# Fitting a minibinder to a response regulatory domain

The surface this binder covers is one face of a helix and the loops and helix end beside it, a largely nonpolar patch bordered by arginine and glutamine. It belongs to a response regulatory domain-containing protein from an Acidobacteriota bacterium.

Target sequence: MNLARSAPTLLASAPGAIKASASEIDIRSIPVTRILIVDDNPAVRRYLRAILEQQESWKVCGEARTGAEALHQVLEATPDLVVLDYQMPDLNGVDVARQIAEMFPKLPILMVTLHLSTQLSEAAREAGVRGACAKQDIGSVVEAVDLLLHDKTYFPMNSTAPSA

Starting minibinder, 75 residues: QKESSIEEMLALFEELVDAIEEIRAKRGNKFKFSKEDQKLFSQMLEWMENPDDEDMEKELTRMVKEAIEALKASQ

The two are predicted to dock like this:
Amino acid sequence: MNLARSAPTLLASAPGAIKASASEIDIRSIPVTRILIVDDNPAVRRYLRAILEQQESWKVCGEARTGAEALHQVLEATPDLVVLDYQMPDLNGVDVARQIAEMFPKLPILMVTLHLSTQLSEAAREAGVRGACAKQDIGSVVEAVDLLLHDKTYFPMNSTAPSA
Amino acid sequence: QKESSIEEMLALFEELVDAIEEIRAKRGNKFKFSKEDQKLFSQMLEWMENPDDEDMEKELTRMVKEAIEALKASQ
């Protein structure tokens, strides 16, 4: 980002009549979606940050390399969504997801992992994970995050036929 | 186990991501990671699990460097 828009020179010149309109605009300001990335591989974190922050309203609010760091960061960074790897040095991602879901049942968790299987997807779903992507399909992460933020799920194994 | 080879590949991949982001900053959000870039990322991850595969290392290095050069030539 090389556009220099950080310098507000004209500020607070609005008189009383505009005051009510400014208050309504402030109430309806567009919130930034805060995403926590959890993966012990720096290349994965770098790539995920790059593709997620292509979305203007999304921001990576934190990164974690271990399950313990992830649990801490959920409390400290207060994310709106967690992108979580399965393989970490201390805890596996299913156990981390279960703990997060116990503390924050409405916090969507997307698992992004190198070796995604039907068995792992089922375990993740049972732990409260709302979506799973293989790292081989990491380009699908943007779609998956969008679906999860709208209370949908993303589990792209074999069957994609909607039952409804 | 080739720790220096892994570090070199990570640096090379980071250079690719930086090149993509630089072009995107100049054009706003018009430039996206291509399917070819995503495939290179996936192949890098596979190689990192078996870094003794020198043939794959050489081919990945070539492909990532070519991708970086193509991006720079486009603007």
């Amino acid at each position: 980002m090389n556009l220099a828009r950080s310098a507000p020179t004209l500020l607070a010149s609005a008189p009383g009549a505009i005051k009510a309109s400014a208050s309504e605009i402030d109430i309806r300001s567009i919130p930034v979606t805060r995403i926590l990335i959890v993966d012990d591989n720096p290349a994965v974190r770098r790539y995920l940050r790059a593709i997620l922050e292509q979305q203007e309203s999304w921001k990576v609010c934190g990164e974690a390399r271990t399950g313990a760091e992830a649990l801490h960061q959920v409390l400290e960074a207060t994310p709106d969504l967690v992108v979580l790897d399965y393989q970490m040095p201390d805890l596996n991602g299913v156990d981390v997801a279960r703990q997060i879901a116990e503390m924050f049942p409405k916090l969507p968790i997307l698992m992004v992992t190198l070796h995604l299987s039907t068995q792992l997807s089922e375990a993740a779903r049972e732990a409260g994970v709302r979506g799973a992507c293989a790292k081989q399909d990491i380009g699908s992460v943007v779609e998956a995050v969008d679906l999860l933020l709208h209370d949908k799920t993303y589990f792209p194994m074999n069957s994609t036929a909607p039952s409804a | 186990q080739k720790e220096s080879s892994i570090e070199e590949m990570l640096a090379l991949f980071e250079e690719l991501v930086d090149a993509i982001e630089e072009i995107r900053a100049k054009r706003g959000n018009k430039f996206k990671f291509s399917k070819e870039d995503q495939k290179l990322f996936s192949q890098m991850l596979e190689w990192m699990e078996n870094p003794d595969d020198e043939d794959m290392e050489k081919e990945l290095t070539r492909m990532v460097k070519e991708a970086i050069e193509a991006l720079k030539a486009s603007q």

All structures and outcomes here come from computation, with nothing measured in an assay.

The binder's first helix lies against target A43, R46 and Y47, and the loop after it reaches target Q54. Its second helix runs across target V44 and I138 toward Q136 and L114. Every replacement is in the binder, and each mutant is compared with the template, meaning the best design so far.

## The two helices and target R46

Binder E21 forms a salt bridge with target R46, and binder F41 rests against target A43, V44, Y47 and I138. What do E21D and F41H do to binding? They greatly impair it in the prediction, which cannot place the binder reliably. Aspartate shortens the acid's reach and histidine makes the ring polar, so either could be responsible.

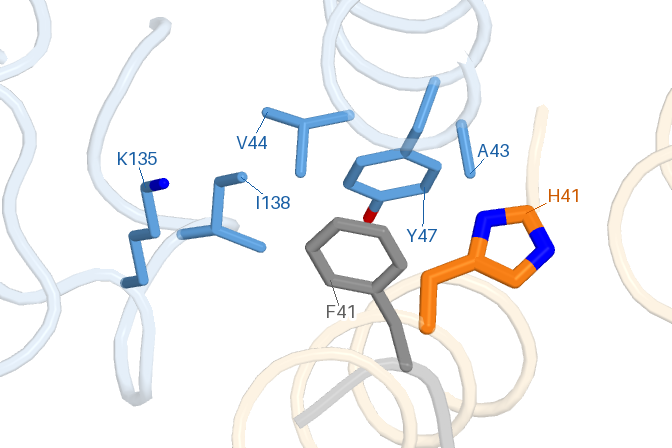
F41H beside target A43, V44, Y47 and I138, with the old side chain gray, the new one orange and target residues blue. Only one of the repeated predictions is pictured each time, with dashes for its possible hydrogen bonds; the text follows the consensus of the predictions, so the two can differ.

Binder E14 lies along target R46 in a salt bridge, while binder E46 grazes target Q136. E14N with E46M: keep or toss? Keep; predicted binding improves, and this becomes the template. N14 hydrogen-bonds to R46 and M46 settles against Q136, although binder F41 loses some packing. Methionine's flexible, nonpolar chain may suit this edge, but neither replacement can be credited alone.

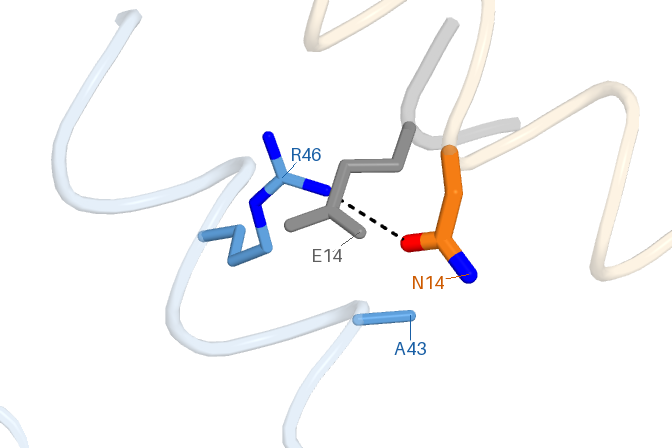
E14N beside target A43 and R46.

Binder V17 and E21 meet target R46, and binder Q38 touches target I51 and G139. Do V17W, E21Q and Q38Y weaken or strengthen the grip? They weaken the modelled grip severely, leaving no dependable arrangement. Bulky rings may crowd the interface just as a salt bridge is removed.

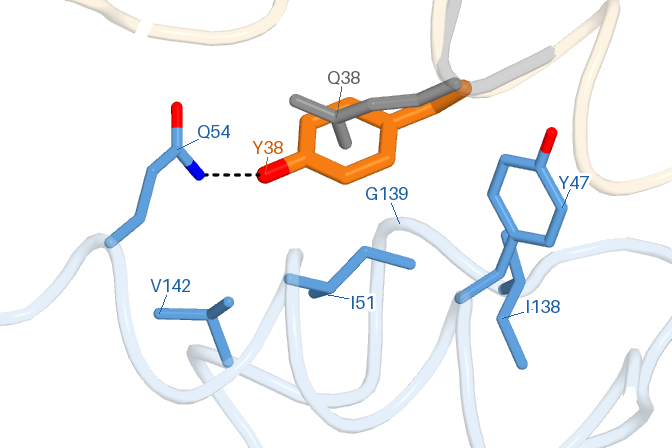
Q38Y among target Y47, I51, I138 and G139.

Binder N14 hydrogen-bonds to target R46, while binder K30 has no lasting target contact. Are N14L and K30I worth keeping? No; predicted binding worsens. L14 leans on R46 but cannot hydrogen-bond through its side chain, and binder F33 loses a backbone hydrogen bond to target Q54. Added packing by binder L10 and F41 apparently does not compensate.

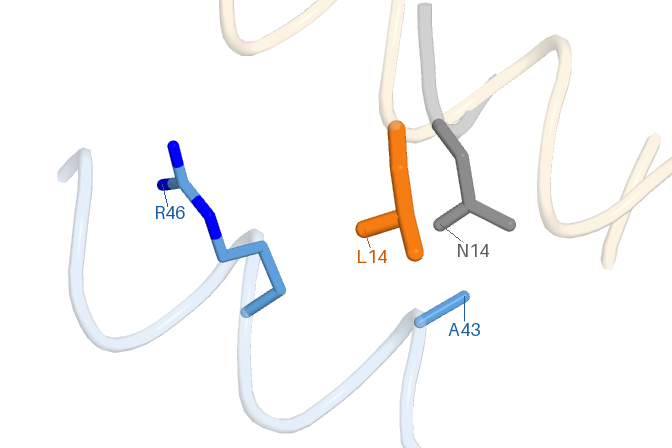
N14L next to target A43 and R46.

## The loop at target Q54 and the interface edges

Binder K30 stays clear of the target, K32 brushes target Q54, and M46 rests on target Q136. How does binding fare with K30P, K32E and M46F? It is predicted to suffer. F46 finds no steady contact, E32 still only brushes Q54, and binder F33 loses its backbone hydrogen bond. Proline may constrain the loop, or a rigid ring may fit less well than methionine.

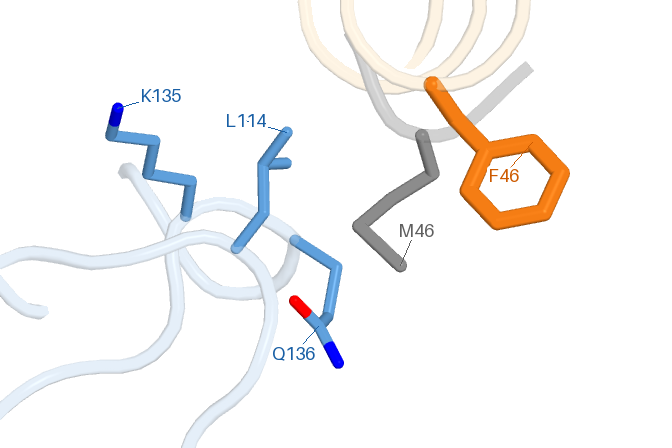
M46F near target L114, K135 and Q136.

With binder E21 paired to target R46 and binder K32 skimming target Q54, do E21R and K32A loosen or tighten the hold? They loosen the predicted hold drastically, and no trustworthy placement emerges. Repulsion between the new arginine and R46 is a plausible cause, though K32A may contribute.

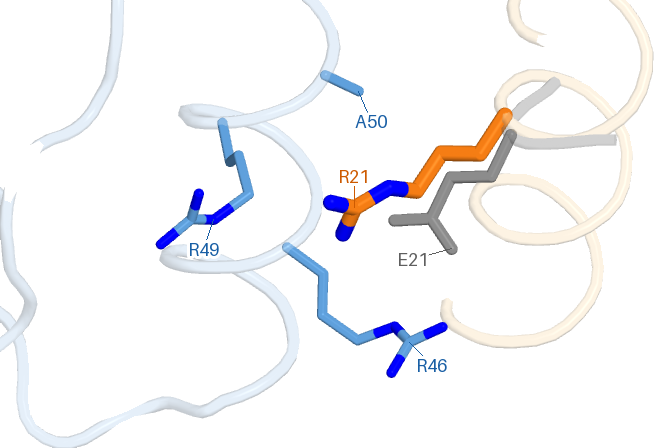
E21R near target R46, R49 and A50.

Binder F33 nestles against target Y47, A50, I51 and Q54, with a backbone hydrogen bond to Q54. F33Y: keep or toss? Keep; computed binding improves, giving a new template. Y33 retains these contacts except I51, and binder N29 now touches Q54 and hydrogen-bonds to its backbone. Tyrosine may suit this partly polar edge by preserving the ring while adding a hydroxyl.

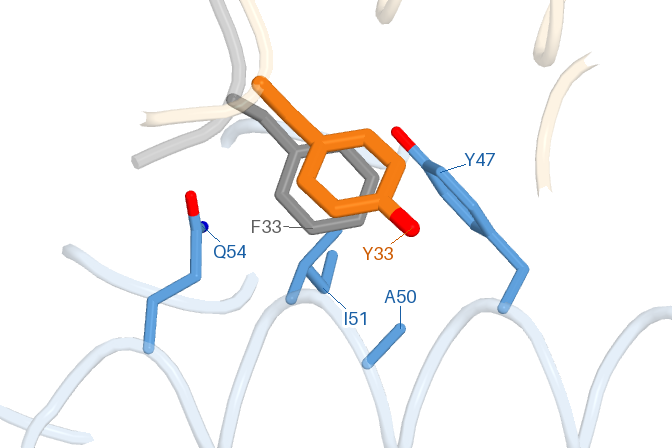
F33Y against target Y47, A50, I51 and Q54.

Binder M46 now touches target L114 and Q136, and binder E49 also touches L114. What is the outcome of M46E with E49D? Predicted binding is much poorer. E46 keeps Q136 but loses L114, which D49 still reaches. A charged group probably makes a worse neighbour for that leucine than methionine does, although the shorter acid at 49 could matter too.

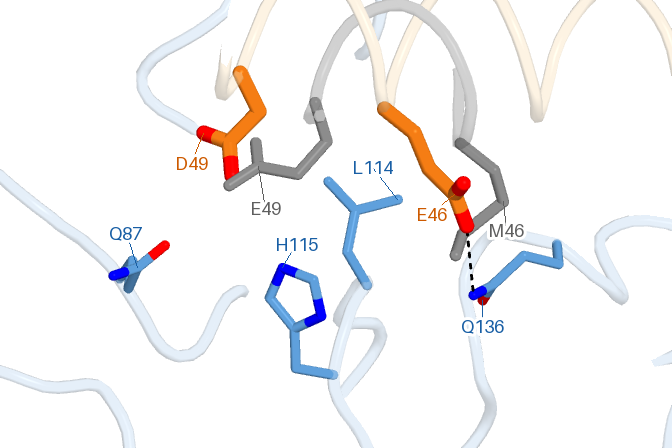
M46E and E49D near target Q87, L114, H115 and Q136.

## Around target Y47 and along the loop

In this template, binder E21 only grazes target A50, and binder F41 lies against target Y47. Should E21L and F41Q stay or go? Go; modelled binding is far worse, with the binder's position left uncertain. Losing the contact between aromatic rings may be costly, as may removing an acid near target R46.

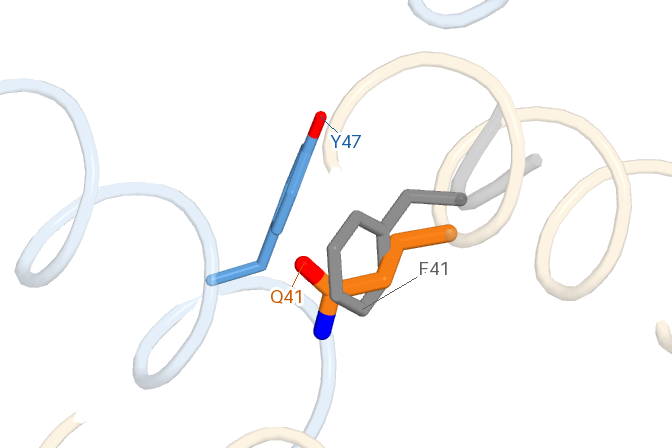
F41Q beside target Y47.

Binder F13 covers target A43 and Y47, N14 hydrogen-bonds to target R46, and F41 meets Y47. Do F13E, N14Q and F41I weaken or strengthen the grip? They weaken the predicted grip greatly. E13 gains a salt bridge to R46 but leaves Y47, Q14 touches R46 without hydrogen bonds, and I41 stays on Y47. The loop also loses hydrogen bonds to target Q54. The new charge pair seems a poor trade for all this.

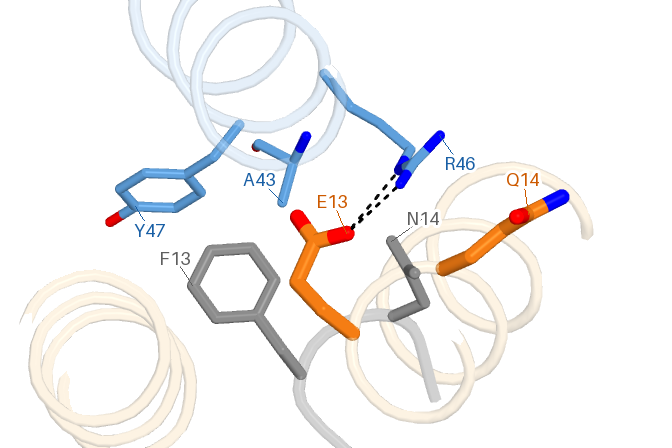
F13E and N14Q beside target A43, R46 and Y47.

Binder K32 now touches target Q54 and hydrogen-bonds to its backbone, while binder E49 meets target L114. How does binding respond to K32R with E49V? It falls steeply in the prediction. R32 and V49 make the same contacts as their predecessors, so the contacts do not explain the drop.

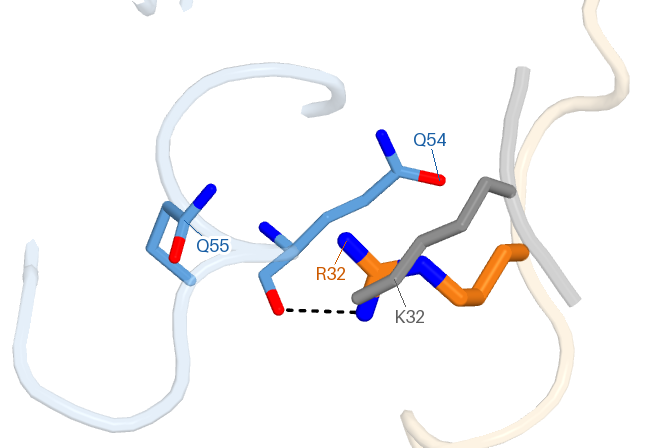
K32R beside target Q54 and Q55.

Binder Q38 makes only glancing contact with target Y47 and G139. Q38L: keep or toss? Toss; predicted binding is far worse. L38 sits more fully against target Y47, I51 and G139, while binder N29 loses its packing against target Q54. Leucine looks chemically suitable, and that small loss hardly explains so large a decline.

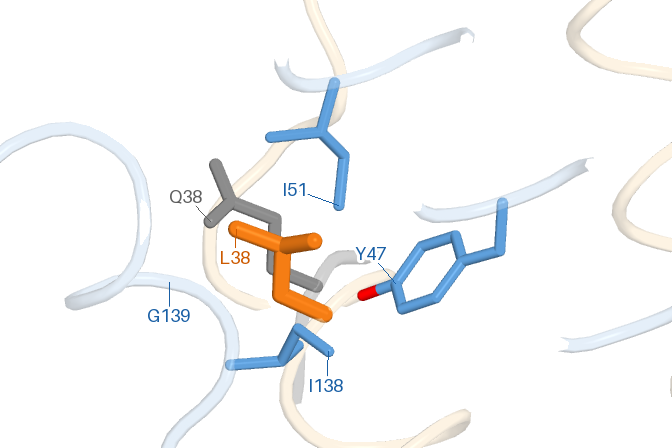
Q38L among target Y47, I51, I138 and G139.

## The nonpolar patch and the helix behind the interface

Binder F31 skims target Q54, and binder L45 presses against target V44 and I138. Do F31Y and L45G loosen or tighten the hold? They loosen the computed hold sharply, and the binder has no reliable position. Glycine removes a nonpolar side chain and tends to destabilize helices, making it the likelier cause, though it is not tested alone.

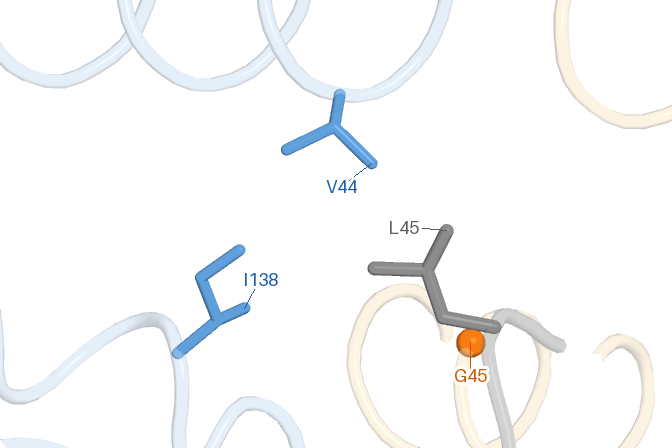
L45G near target V44 and I138, with the mutant laid onto the template's pose.

Binder V17 rests against target R46. What does V17F do to binding? It impairs predicted binding heavily. F17 reaches target Y47 as well as R46, and binder F41 gains packing. However, binder F13 loses target A43 and Y47, and binder N29 loses its hydrogen bond to target Q54. In this template, the larger ring may compete with F13 for room.

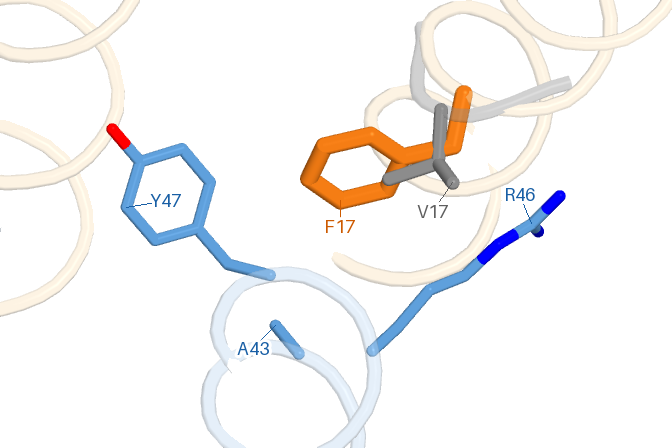
V17F near target A43, R46 and Y47, with the old binder laid onto the new pose.

Binder V64 sits in the third helix, without steady target contact. Is V64A one to keep? No; computed binding worsens. A64 makes no steady contact either, yet binder N29 and K32 lose contacts with target Q54. A smaller side chain may alter the internal packing that positions the loop.

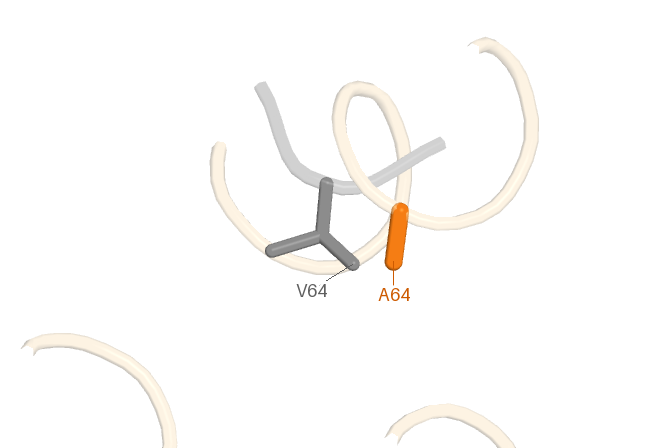
V64A, with no target residue close enough to draw.

Binder V17 touches target R46, Q38 grazes target Y47 and G139, and S42 meets target Q136. Do V17F, Q38L and S42A weaken or strengthen the grip? They strengthen the predicted grip greatly, and this mutant becomes the template. The binder shifts, with F17 against target R46, Y47 and A50, L38 against target I51 and I138, and A42 against target Y47 and Q136. Binder E21 regains its salt bridge to R46 and L45 reaches Y47, while F13 leaves Y47 and N29 leaves target Q54.

V17F and Q38L each do badly alone on the same template, so their value depends on context. Small, nonpolar alanine may permit a seating that accommodates both, but without S42A alone the credit belongs to the combination.

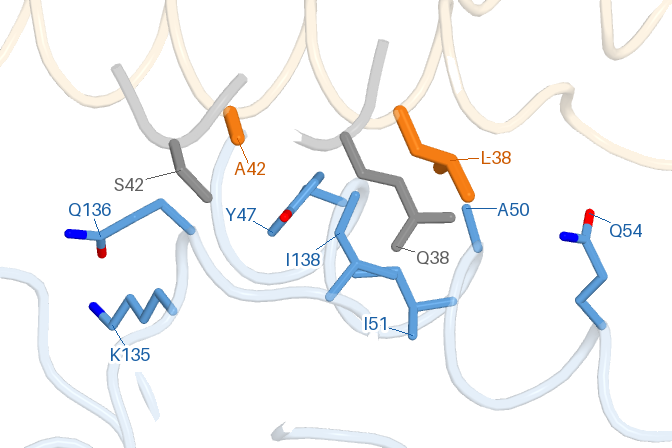
Q38L and S42A among target Y47, I51, Q136 and I138.

Binder F13 now rests on target A43. How does binding fare with F13Y? It is essentially unchanged in the prediction, so the template stays. Y13 keeps that contact and adds a hydrogen bond to the A43 backbone, which may only repay the cost of taking the hydroxyl out of water.

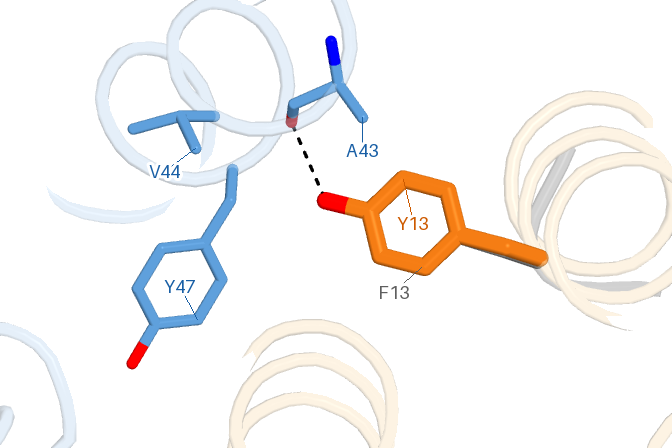
F13Y beside target A43, V44 and Y47.

Binder E21 pairs with target R46, and binder L45 covers target A43, V44 and Y47. E21R with L45N: keep or toss? Toss; predicted binding is far worse, and no credible placement remains. A positive charge facing arginine and a polar amide on a nonpolar patch could each be to blame.

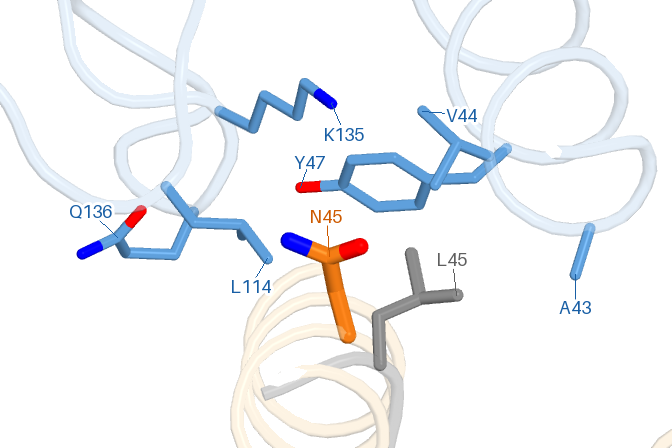
L45N near target A43, V44 and Y47, with the mutant laid onto the template's pose.

## The whole interface

The best design is the template produced by V17F, Q38L and S42A, which also carries E14N, E46M and F33Y. It is predicted to bind far better than the start, with a confidently modelled interface.

Final sequence: QKESSIEEMLALFNELFDAIEEIRAKRGNKFKYSKEDLKLFAQMLMWMENPDDEDMEKELTRMVKEAIEALKASQ

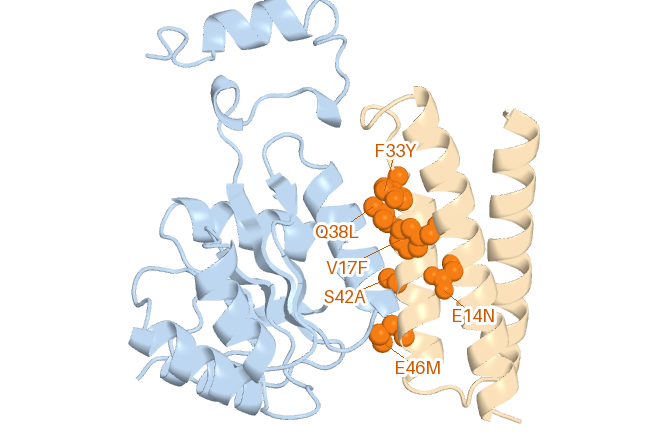
The final complex, with the target pale blue, the binder pale orange and side chains that differ from the start as orange spheres.

Around target R46, the predictions favor acidic and polar partners: binder D18 and E21 for salt bridges and N14 for a hydrogen bond. Every mutant that replaces E21 loses its reliable placement, though each carries other replacements too.

Across target A43, V44, Y47, A50, I51 and I138, they favor a nonpolar face, with rings at binder 13 and 41, leucine at 45, and F17, L38 and A42 introduced together. Position 13 accepts phenylalanine or tyrosine. At the edges, they favor tyrosine at binder 33 beside target Q54, and designs with M46 and E49 near target L114.

The predictions argue against putting a positive charge opposite target R46, replacing binder F41 or L45 with polar or tiny residues, trimming binder V64, or adding F17 or L38 alone. Extra contact at one position is a poor guide on this target, and the favored side chains are those that fit together with their neighbours.